# Side-chain preferences of a minibinder against RimM

The binder covers a surface of ribosome maturation factor RimM where hydrophobic and aromatic side chains from the strands and a nearby helix form a patch bordered by charged residues, many of them acidic. The binder is a 64-residue miniprotein that lays two helices across this patch.

Target sequence: MYKNPGPGIAGWPLKSYLCGLMTNYNSIGKIVATFGVKGEVVLQHQLGKKTSLKGLESVFIEEKKDEMLPYFLEGARIKNDDELFLKFEGINTKEAAHKLMQKRVWLPQEEFEKYVSKSAPIMLLGYHIINEGTDLGEILEIIEQPHQLLCRIDLKGKEALIPVHEDFLLKIDKKKKQVHVELPEGLLDIYS

Starting binder sequence: QNLKTPEQFAPMYIFAGIAFEGMLQRAIKSGDKKKIEEVIKDHEEKIKRLDRHFIESLKKRAAQ

Predicted complex (target, then binder):
Amino acid sequence: MYKNPGPGIAGWPLKSYLCGLMTNYNSIGKIVATFGVKGEVVLQHQLGKKTSLKGLESVFIEEKKDEMLPYFLEGARIKNDDELFLKFEGINTKEAAHKLMQKRVWLPQEEFEKYVSKSAPIMLLGYHIINEGTDLGEILEIIEQPHQLLCRIDLKGKEALIPVHEDFLLKIDKKKKQVHVELPEGLLDIYS
Amino acid sequence: QNLKTPEQFAPMYIFAGIAFEGMLQRAIKSGDKKKIEEVIKDHEEKIKRLDRHFIESLKKRAAQ
Repeated sequence: MYKNPGPGIAGWPLKSYLCGLMTNYNSIGKIVATFGVKGEVVLQHQLGKKTSLKGLESVFIEEKKDEMLPYFLEGARIKNDDELFLKFEGINTKEAAHKLMQKRVWLPQEEFEKYVSKSAPIMLLGYHIINEGTDLGEILEIIEQPHQLLCRIDLKGKEALIPVHEDFLLKIDKKKKQVHVELPEGLLDIYS
Repeated sequence: QNLKTPEQFAPMYIFAGIAFEGMLQRAIKSGDKKKIEEVIKDHEEKIKRLDRHFIESLKKRAAQ
């Protein structure tokens, strides 16, 4: 009664159900190094400069695609603008910390929103650029520049780099995941 | 107040179970009995840790 004799767990309703749940999770970065001999790791993150993880108790670390394990934080401290030192419960040696190398770290959407900088570009990945009511497409990549973001989209089958500058930005709609802009006349003609 | 709710703990148990099943199946296919034992031990330790945090969260809520 509790068993499902179907094709297998990996290929059937459980994996599909979990993919639905995963749409509410965001990667915050990747573990890129160990530090010291007591189990610390370095997280390279996209949360914004000088981001604090104050109050964050746990993260999910991806063992494989669609296989996430919860880890509880004992501490987090700033290394630099894009990196944090992290210490996890139960990871107490360099050897144990090394097993976490190159693995992505995830937060549920609600926690992600608490810790990401409001100005951090990574929030806009997956949003649609709306130019004066016209949907130009989904943001596939963000390139930070000193005075603007270049948002890469697929515009009618071609790659386009859309500048998002405060002079063009009308609003960011988080509920609809849309970036509303008023681009200069003729800008899109460059990509035709 | 960043105390986790039962609804926030439930995904941790579910994801851990699914990841453990994958890790165990890979260890079994490898034929390495030491790897199988390591996976089981790691899962047991992970569940005990989840339980401790869940119970601690309940106790903290009751104290508020």

All structures and outcomes are computed rather than measured, with each change in binding reflecting how a structure prediction model rates that mutant's interface.

The patch includes target residues L18, M22, Y25, F60, M68, L69, P70 and F72, with E63, E67, E89 and E111 around it. The binder's first helix covers much of this area, while its second runs over target P70 and F72 toward E89. Each mutant carries one substitution in the binder and is compared with the parent sequence, meaning the best design up to that point.

## The target's E89 loop and strand surface

Mutant R49H has greatly diminished predicted binding to the target. In the parent sequence, R49 on the second helix lies against target F72 and E89 and forms a salt bridge with the latter. The mutant cannot be placed on the target with confidence. Histidine is shorter and mostly uncharged, so it plausibly lacks both the reach and the charge suited to this acidic edge.

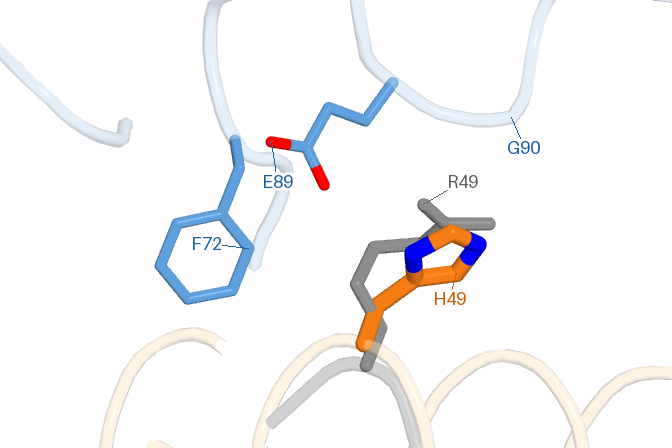
R49H laid onto the parent's pose, with the old side chain in gray, the new one in orange and target F72, E89 and G90 in blue. Dashes in these pictures mark polar contacts in a single prediction; the description keeps to bonds found in a majority of the models.

The binder bearing A19K is predicted to engage the target less tightly than the parent sequence does. A19, on the first helix, rests against target E67 and L69. Lysine keeps the L69 contact and forms a salt bridge with E67, but binder R26 loses its own bridge to E67 and its contact with target K64, and binder M23 leaves target E63. The new charge appears to displace an existing pairing.

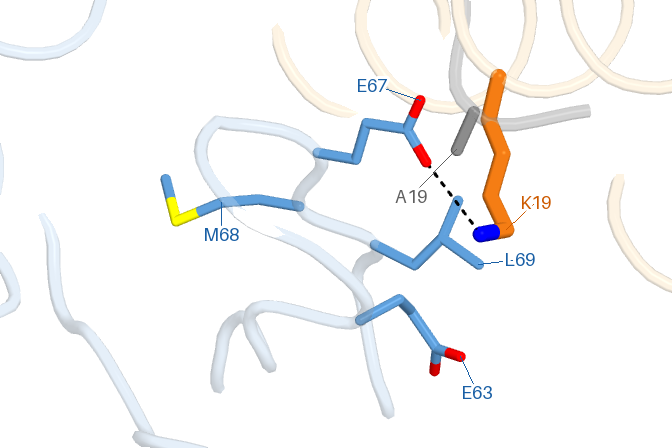
A19K beside target E63, E67, M68 and L69.

For binding to the target, P11D is predicted to be beneficial. Proline at this first-helix position only grazes target Y25 and F60, whereas aspartate forms a hydrogen bond with Y25. Binder A16 and F20 also gain contacts with target P70 and L69, respectively, while binder R26 and K46 stop packing against target K64 and L69. A short hydrogen-bond acceptor seems to suit the tyrosine, although removing proline may also help the helix settle. P11D is carried forward into the parent sequence.

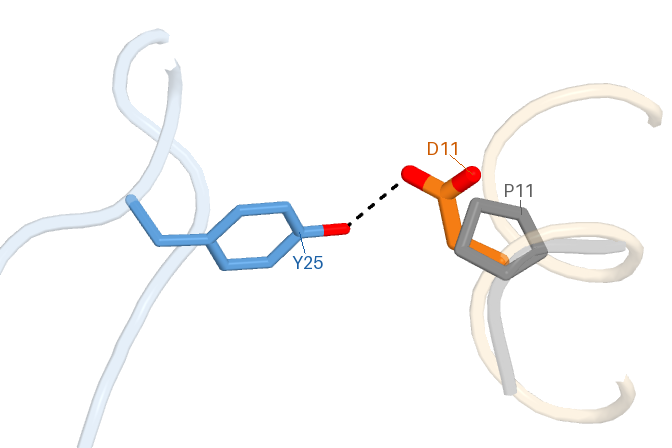
P11D beside target Y25.

## The binder's N-terminal loop and first helix

K4R is expected to leave the binder holding the target far less tightly. K4, in the N-terminal loop, forms a hydrogen bond with target S58 and a salt bridge with target E111. Arginine keeps both and adds packing and a backbone hydrogen bond at S58. Elsewhere some contacts form, but binder A16, I18 and F20 lose theirs with target P70, Y17 and L69. The local contacts do not explain the decline, which may reflect a shift of the first helix.

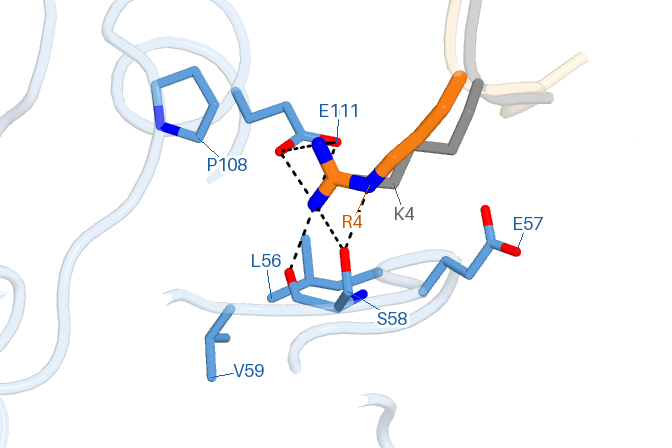
K4R among target E57, S58, P108 and E111.

Mutant R26Y shows sharply diminished binding in the prediction. R26, on the first helix, forms a salt bridge with target E67 despite lying near the like charge of target K64. No reliable pose emerges for the mutant. Tyrosine removes both the attraction and the possible repulsion, and the result suggests that the attraction matters more.

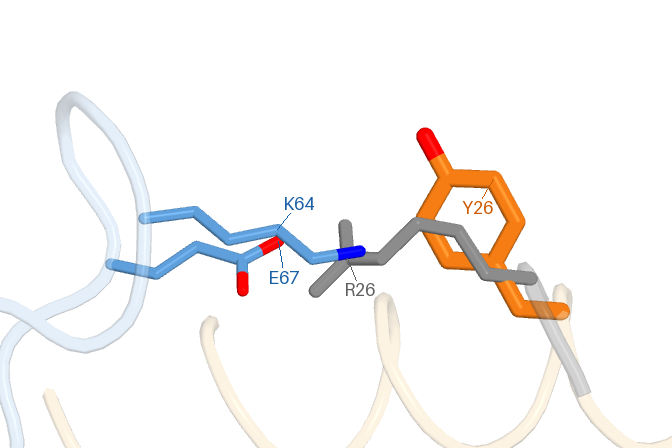
R26Y with target K64 and E67.

With K4H, the binder is predicted to engage the target much less tightly than the parent sequence does. Histidine forms hydrogen bonds with target E57 and S58 and lies against E57 and F72, but the salt bridge to target E111 is gone. Binder A16, I18 and F20 lose the same contacts as with K4R, suggesting again that new interactions in the loop come at the expense of the first helix.

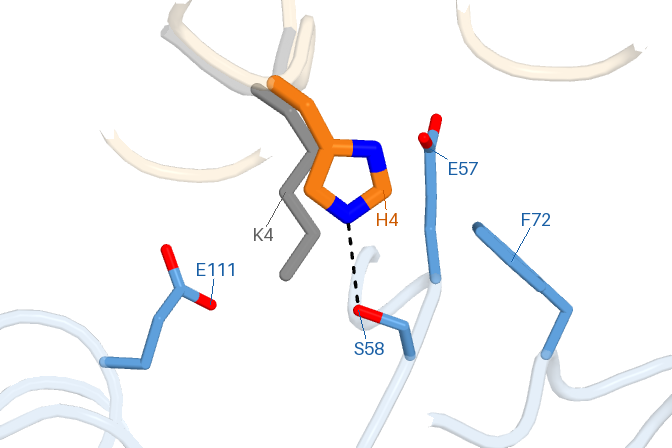
K4H with target E57, S58, F72 and E111.

For modelled binding, R26M is strongly detrimental. Methionine offers much of arginine's length without its charge, so it makes no salt bridge to target E67 and only brushes target K64. Binder A19 also loses contact with E67, and binder L50 with target P70. A long, flexible side chain is apparently not enough at this position.

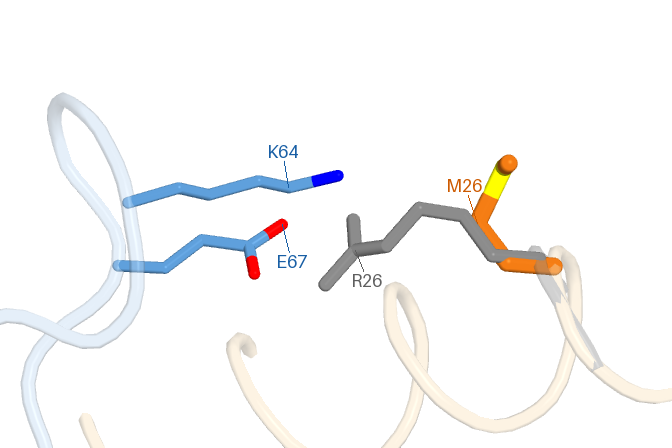
R26M with target K64 and E67.

F20I is predicted to leave the binder attached far less tightly. In the parent sequence, F20 on the first helix touches target L69, while the mutant yields no dependable bound arrangement. Isoleucine branches close to the backbone and cannot fill the same space as a phenyl ring. It may disturb that contact or the binder's own packing, and the available contacts cannot distinguish the two.

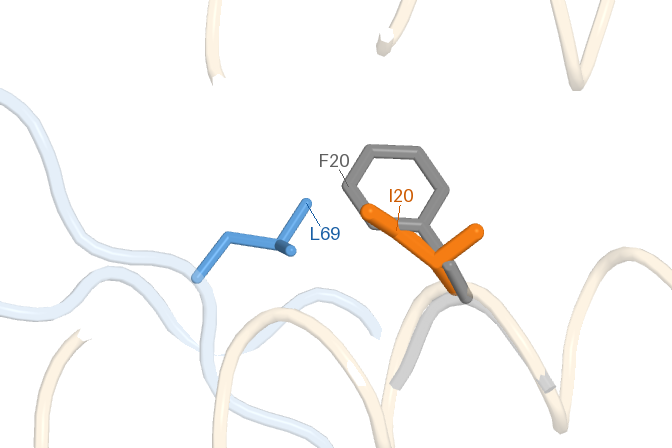
F20I laid onto the parent's pose, beside target L69.

Mutant K4L has diminished computed binding. Leucine rests against target E57 but can form neither lysine's hydrogen bond to target S58 nor its salt bridge to target E111. Binder Q8 picks up a hydrogen bond to E111, while binder I18 and F20 lose their contacts with target Y17 and L69. Binder A16 stays on target P70, which may be why the penalty is smaller than with arginine or histidine.

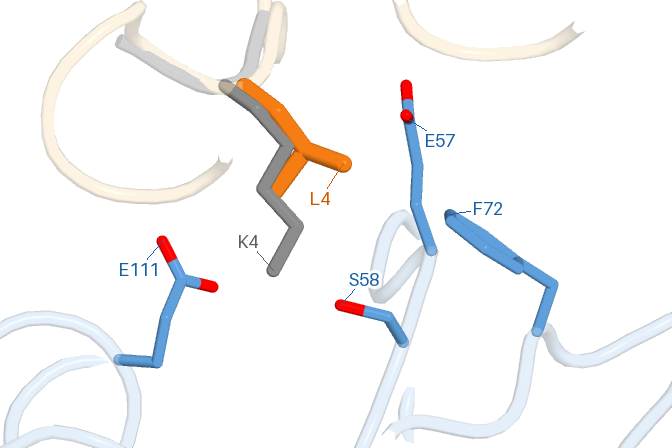
K4L with target E57, S58, F72 and E111.

## Polar contacts around the hydrophobic patch

The binder bearing H53D is expected to engage the target far less tightly than the parent sequence does. H53, on the second helix, lies against target F72 and E89 and forms a hydrogen bond with E89. The mutant's placement is uncertain, but aspartate would remove the ring and bring a negative charge next to the glutamate, a likely source of repulsion.

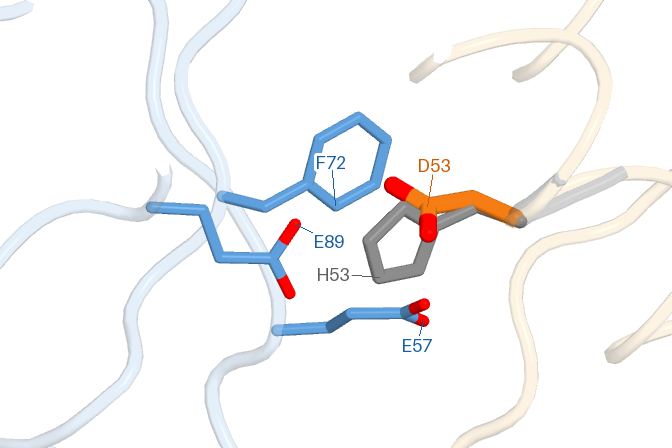
H53D laid onto the parent's pose, with target E57, F72 and E89.

For predicted binding, D11E is highly detrimental. Glutamate keeps the hydrogen bond to target Y25 and adds one to target T23, so the contacts do not account for the loss. One possibility is that the extra methylene makes the same bond more costly, because a longer and more flexible side chain must be held in place.

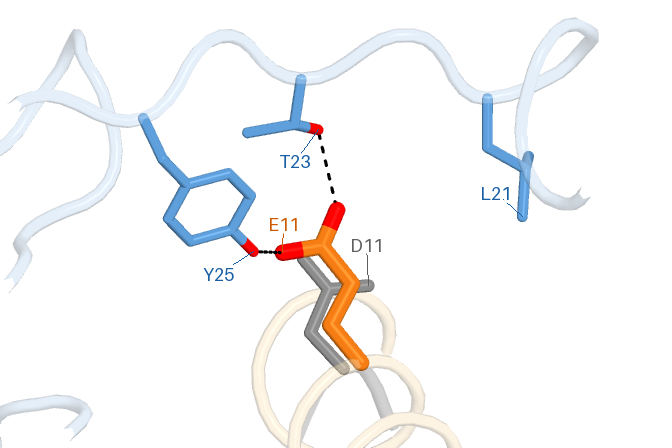
D11E beside target L21, T23 and Y25.

In the model, H53I leaves the binder holding the target much less tightly. Isoleucine could in principle offer a hydrophobic surface to target F72, but it cannot reproduce histidine's hydrogen bond to target E89, and no trustworthy pose is found. Since this replacement is neutral, charge repulsion cannot be the whole explanation for the position's sensitivity.

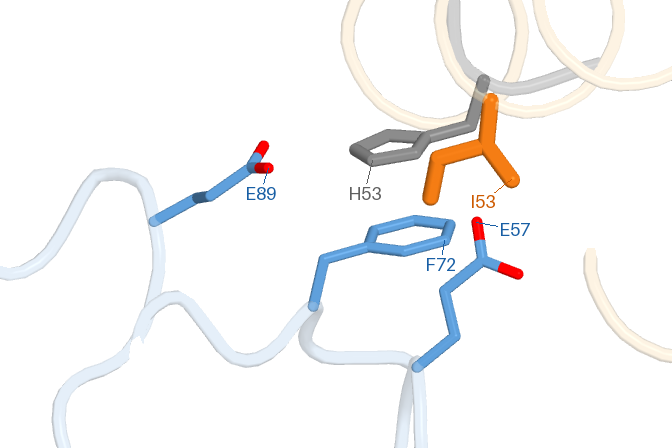
H53I laid onto the parent's pose, with target E57, F72 and E89.

Mutant R26S shows diminished predicted binding. Serine gives up the salt bridge to target E67 and scarcely reaches target K64. Binder A16 and F20 lose their packing, and binder K46 trades its hydrogen bond to the target P70 backbone for contact with L69. The missing charge is common to serine, methionine and tyrosine, and serine's milder penalty hints that uncharged bulk carries a further cost.

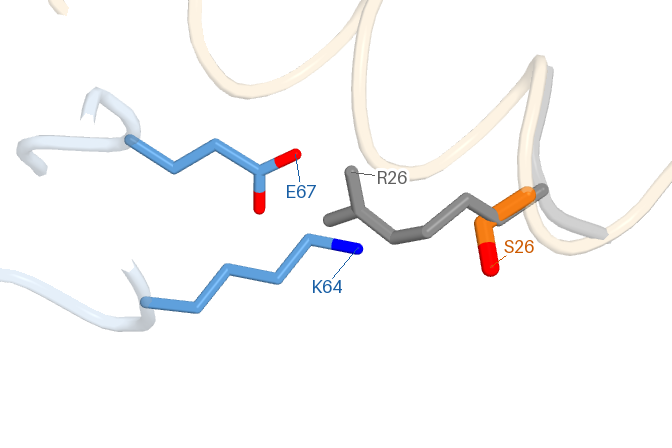
R26S with target K64 and E67.

Bearing H53K, the binder is computed to engage the target far less tightly than the parent sequence does. Lysine might seem a natural partner for target E89, yet the mutant has no well-defined position on the target. Taken with aspartate and isoleucine, this suggests that the site favors histidine's combination of a flat ring against target F72 and a hydrogen-bonding group at the appropriate distance from E89.

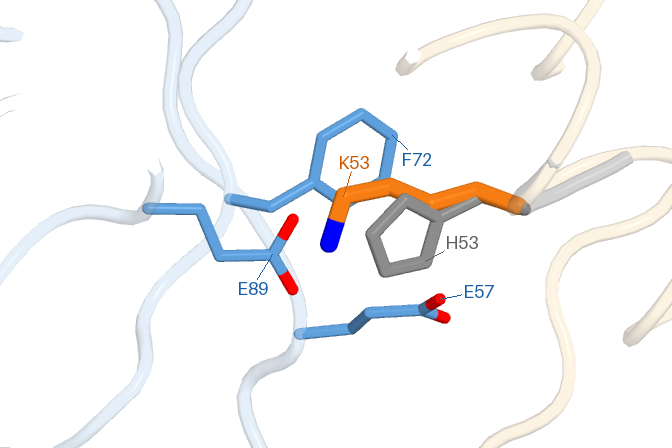
H53K laid onto the parent's pose, with target E57, F72 and E89.

## The target's E67–F72 strand and neighboring helix

For binding to the target, K46R is beneficial in the prediction. K46, on the second helix, lies against target P70 and forms a hydrogen bond with its backbone. Arginine retains both interactions, extends the packing to target L69 and Y71, and adds a hydrogen bond to Y71. Its broad guanidinium group probably covers this strand better, outweighing the contacts that binder I18, F20 and R49 lose with target Y17, L69 and F72. K46R joins P11D in the parent sequence.

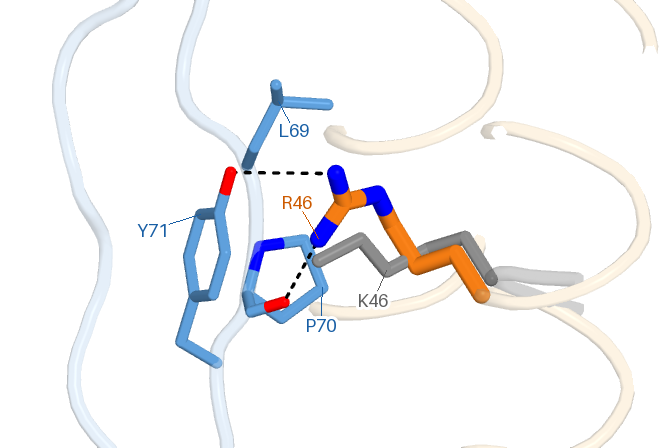
K46R beside target L69, P70 and Y71.

R46P is expected to leave the binder attached far less tightly than the updated parent sequence. Proline makes no persistent contact with the target, forfeiting arginine's interactions along L69, P70 and Y71, and binder L50 also loses touch with target P70. Because proline lacks a backbone amide hydrogen, it may distort the second helix as well.

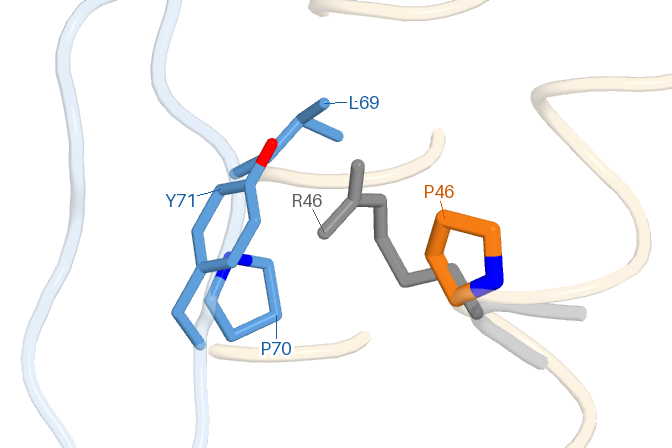
R46P beside target L69, P70 and Y71.

Mutant G22I has diminished modelled binding. Glycine at this first-helix position makes only glancing contact with target E67. Isoleucine packs against that glutamate, while neighboring binder M23 loses contact with target E63. A bulky nonpolar group is probably a poor match for this charged edge and may nudge the helix away.

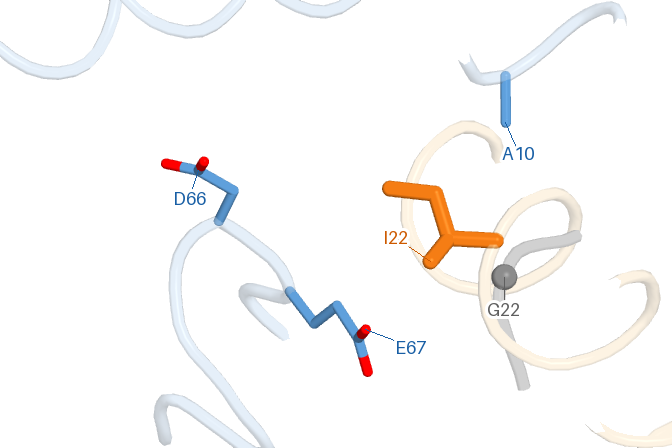
G22I with target A10, D66 and E67.

The binder bearing F15I is predicted to engage the target about as tightly as the parent sequence does. F15, on the first helix, sits among target L21, M22, Y25, F60 and M68. Isoleucine keeps L21, F60 and M68 but no longer reaches M22 or Y25, and binder D11 gains contact with target L21. Hydrophobic bulk seems sufficient here without an aromatic ring. The substitution is not carried forward.

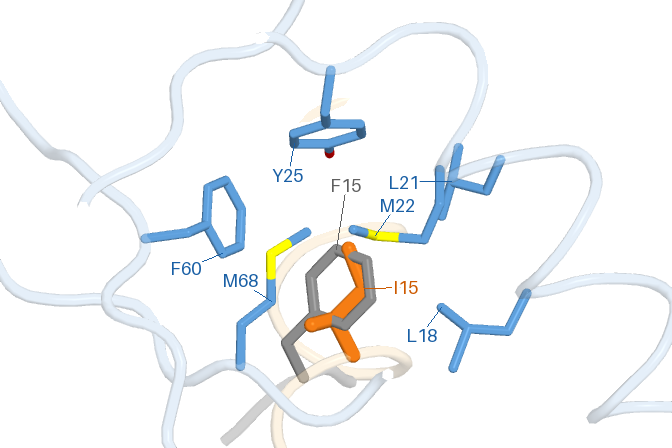
F15I among target L18, L21, M22, Y25, F60 and M68.

## The interface as a whole

The best design overall combines P11D and K46R. Its predicted binding is far better than that of the starting design, and its interface is modelled with confidence.

Final binder sequence: QNLKTPEQFADMYIFAGIAFEGMLQRAIKSGDKKKIEEVIKDHEERIKRLDRHFIESLKKRAAQ

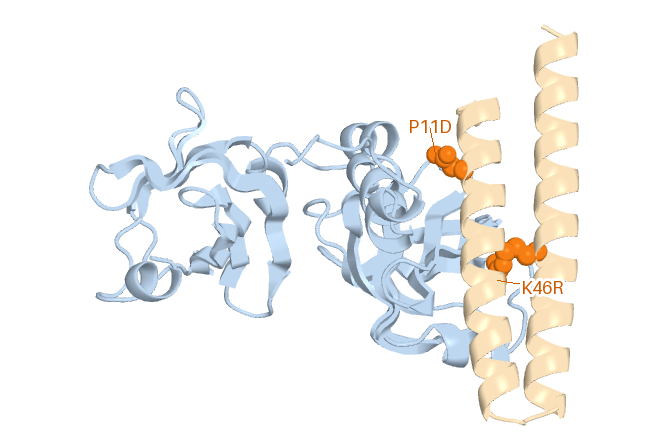
The final complex, with the target in pale blue, the binder in pale orange and the side chains introduced by P11D and K46R as orange spheres.

The predictions favor a binder with a hydrophobic center and closely fitted polar side chains around it. Binder F9, M12, F15, A16, I18 and L50 cover the target's nonpolar patch. Of these, only position 15 is varied, and it accepts isoleucine about as well as phenylalanine. Phenylalanine is strongly preferred to isoleucine at binder position 20, although its contact with target L69 is absent from the final design, so its role may be structural.

Around this center, the favored binder residues are K4 for target S58 and E111, a short acidic D11 for target Y25, R26 for target E67, and R46 for the target strand from L69 to Y71. Near target E89, the predictions favor arginine over histidine at binder position 49, and at position 53 a histidine that also lies against target F72. Binder R52 supplies a salt bridge to E89, but its contribution is untested.

The predictions disfavor uncharged replacements for binder R26, a competing lysine at position 19, nonpolar bulk at position 22 and proline at position 46. Even conservative exchanges depend on the site: lysine to arginine improves predicted binding at position 46 but greatly weakens it at position 4, and lengthening aspartate to glutamate at position 11 is also very costly. All of these exchanges add local contacts, so a new contact is best judged together with the fit of the whole interface.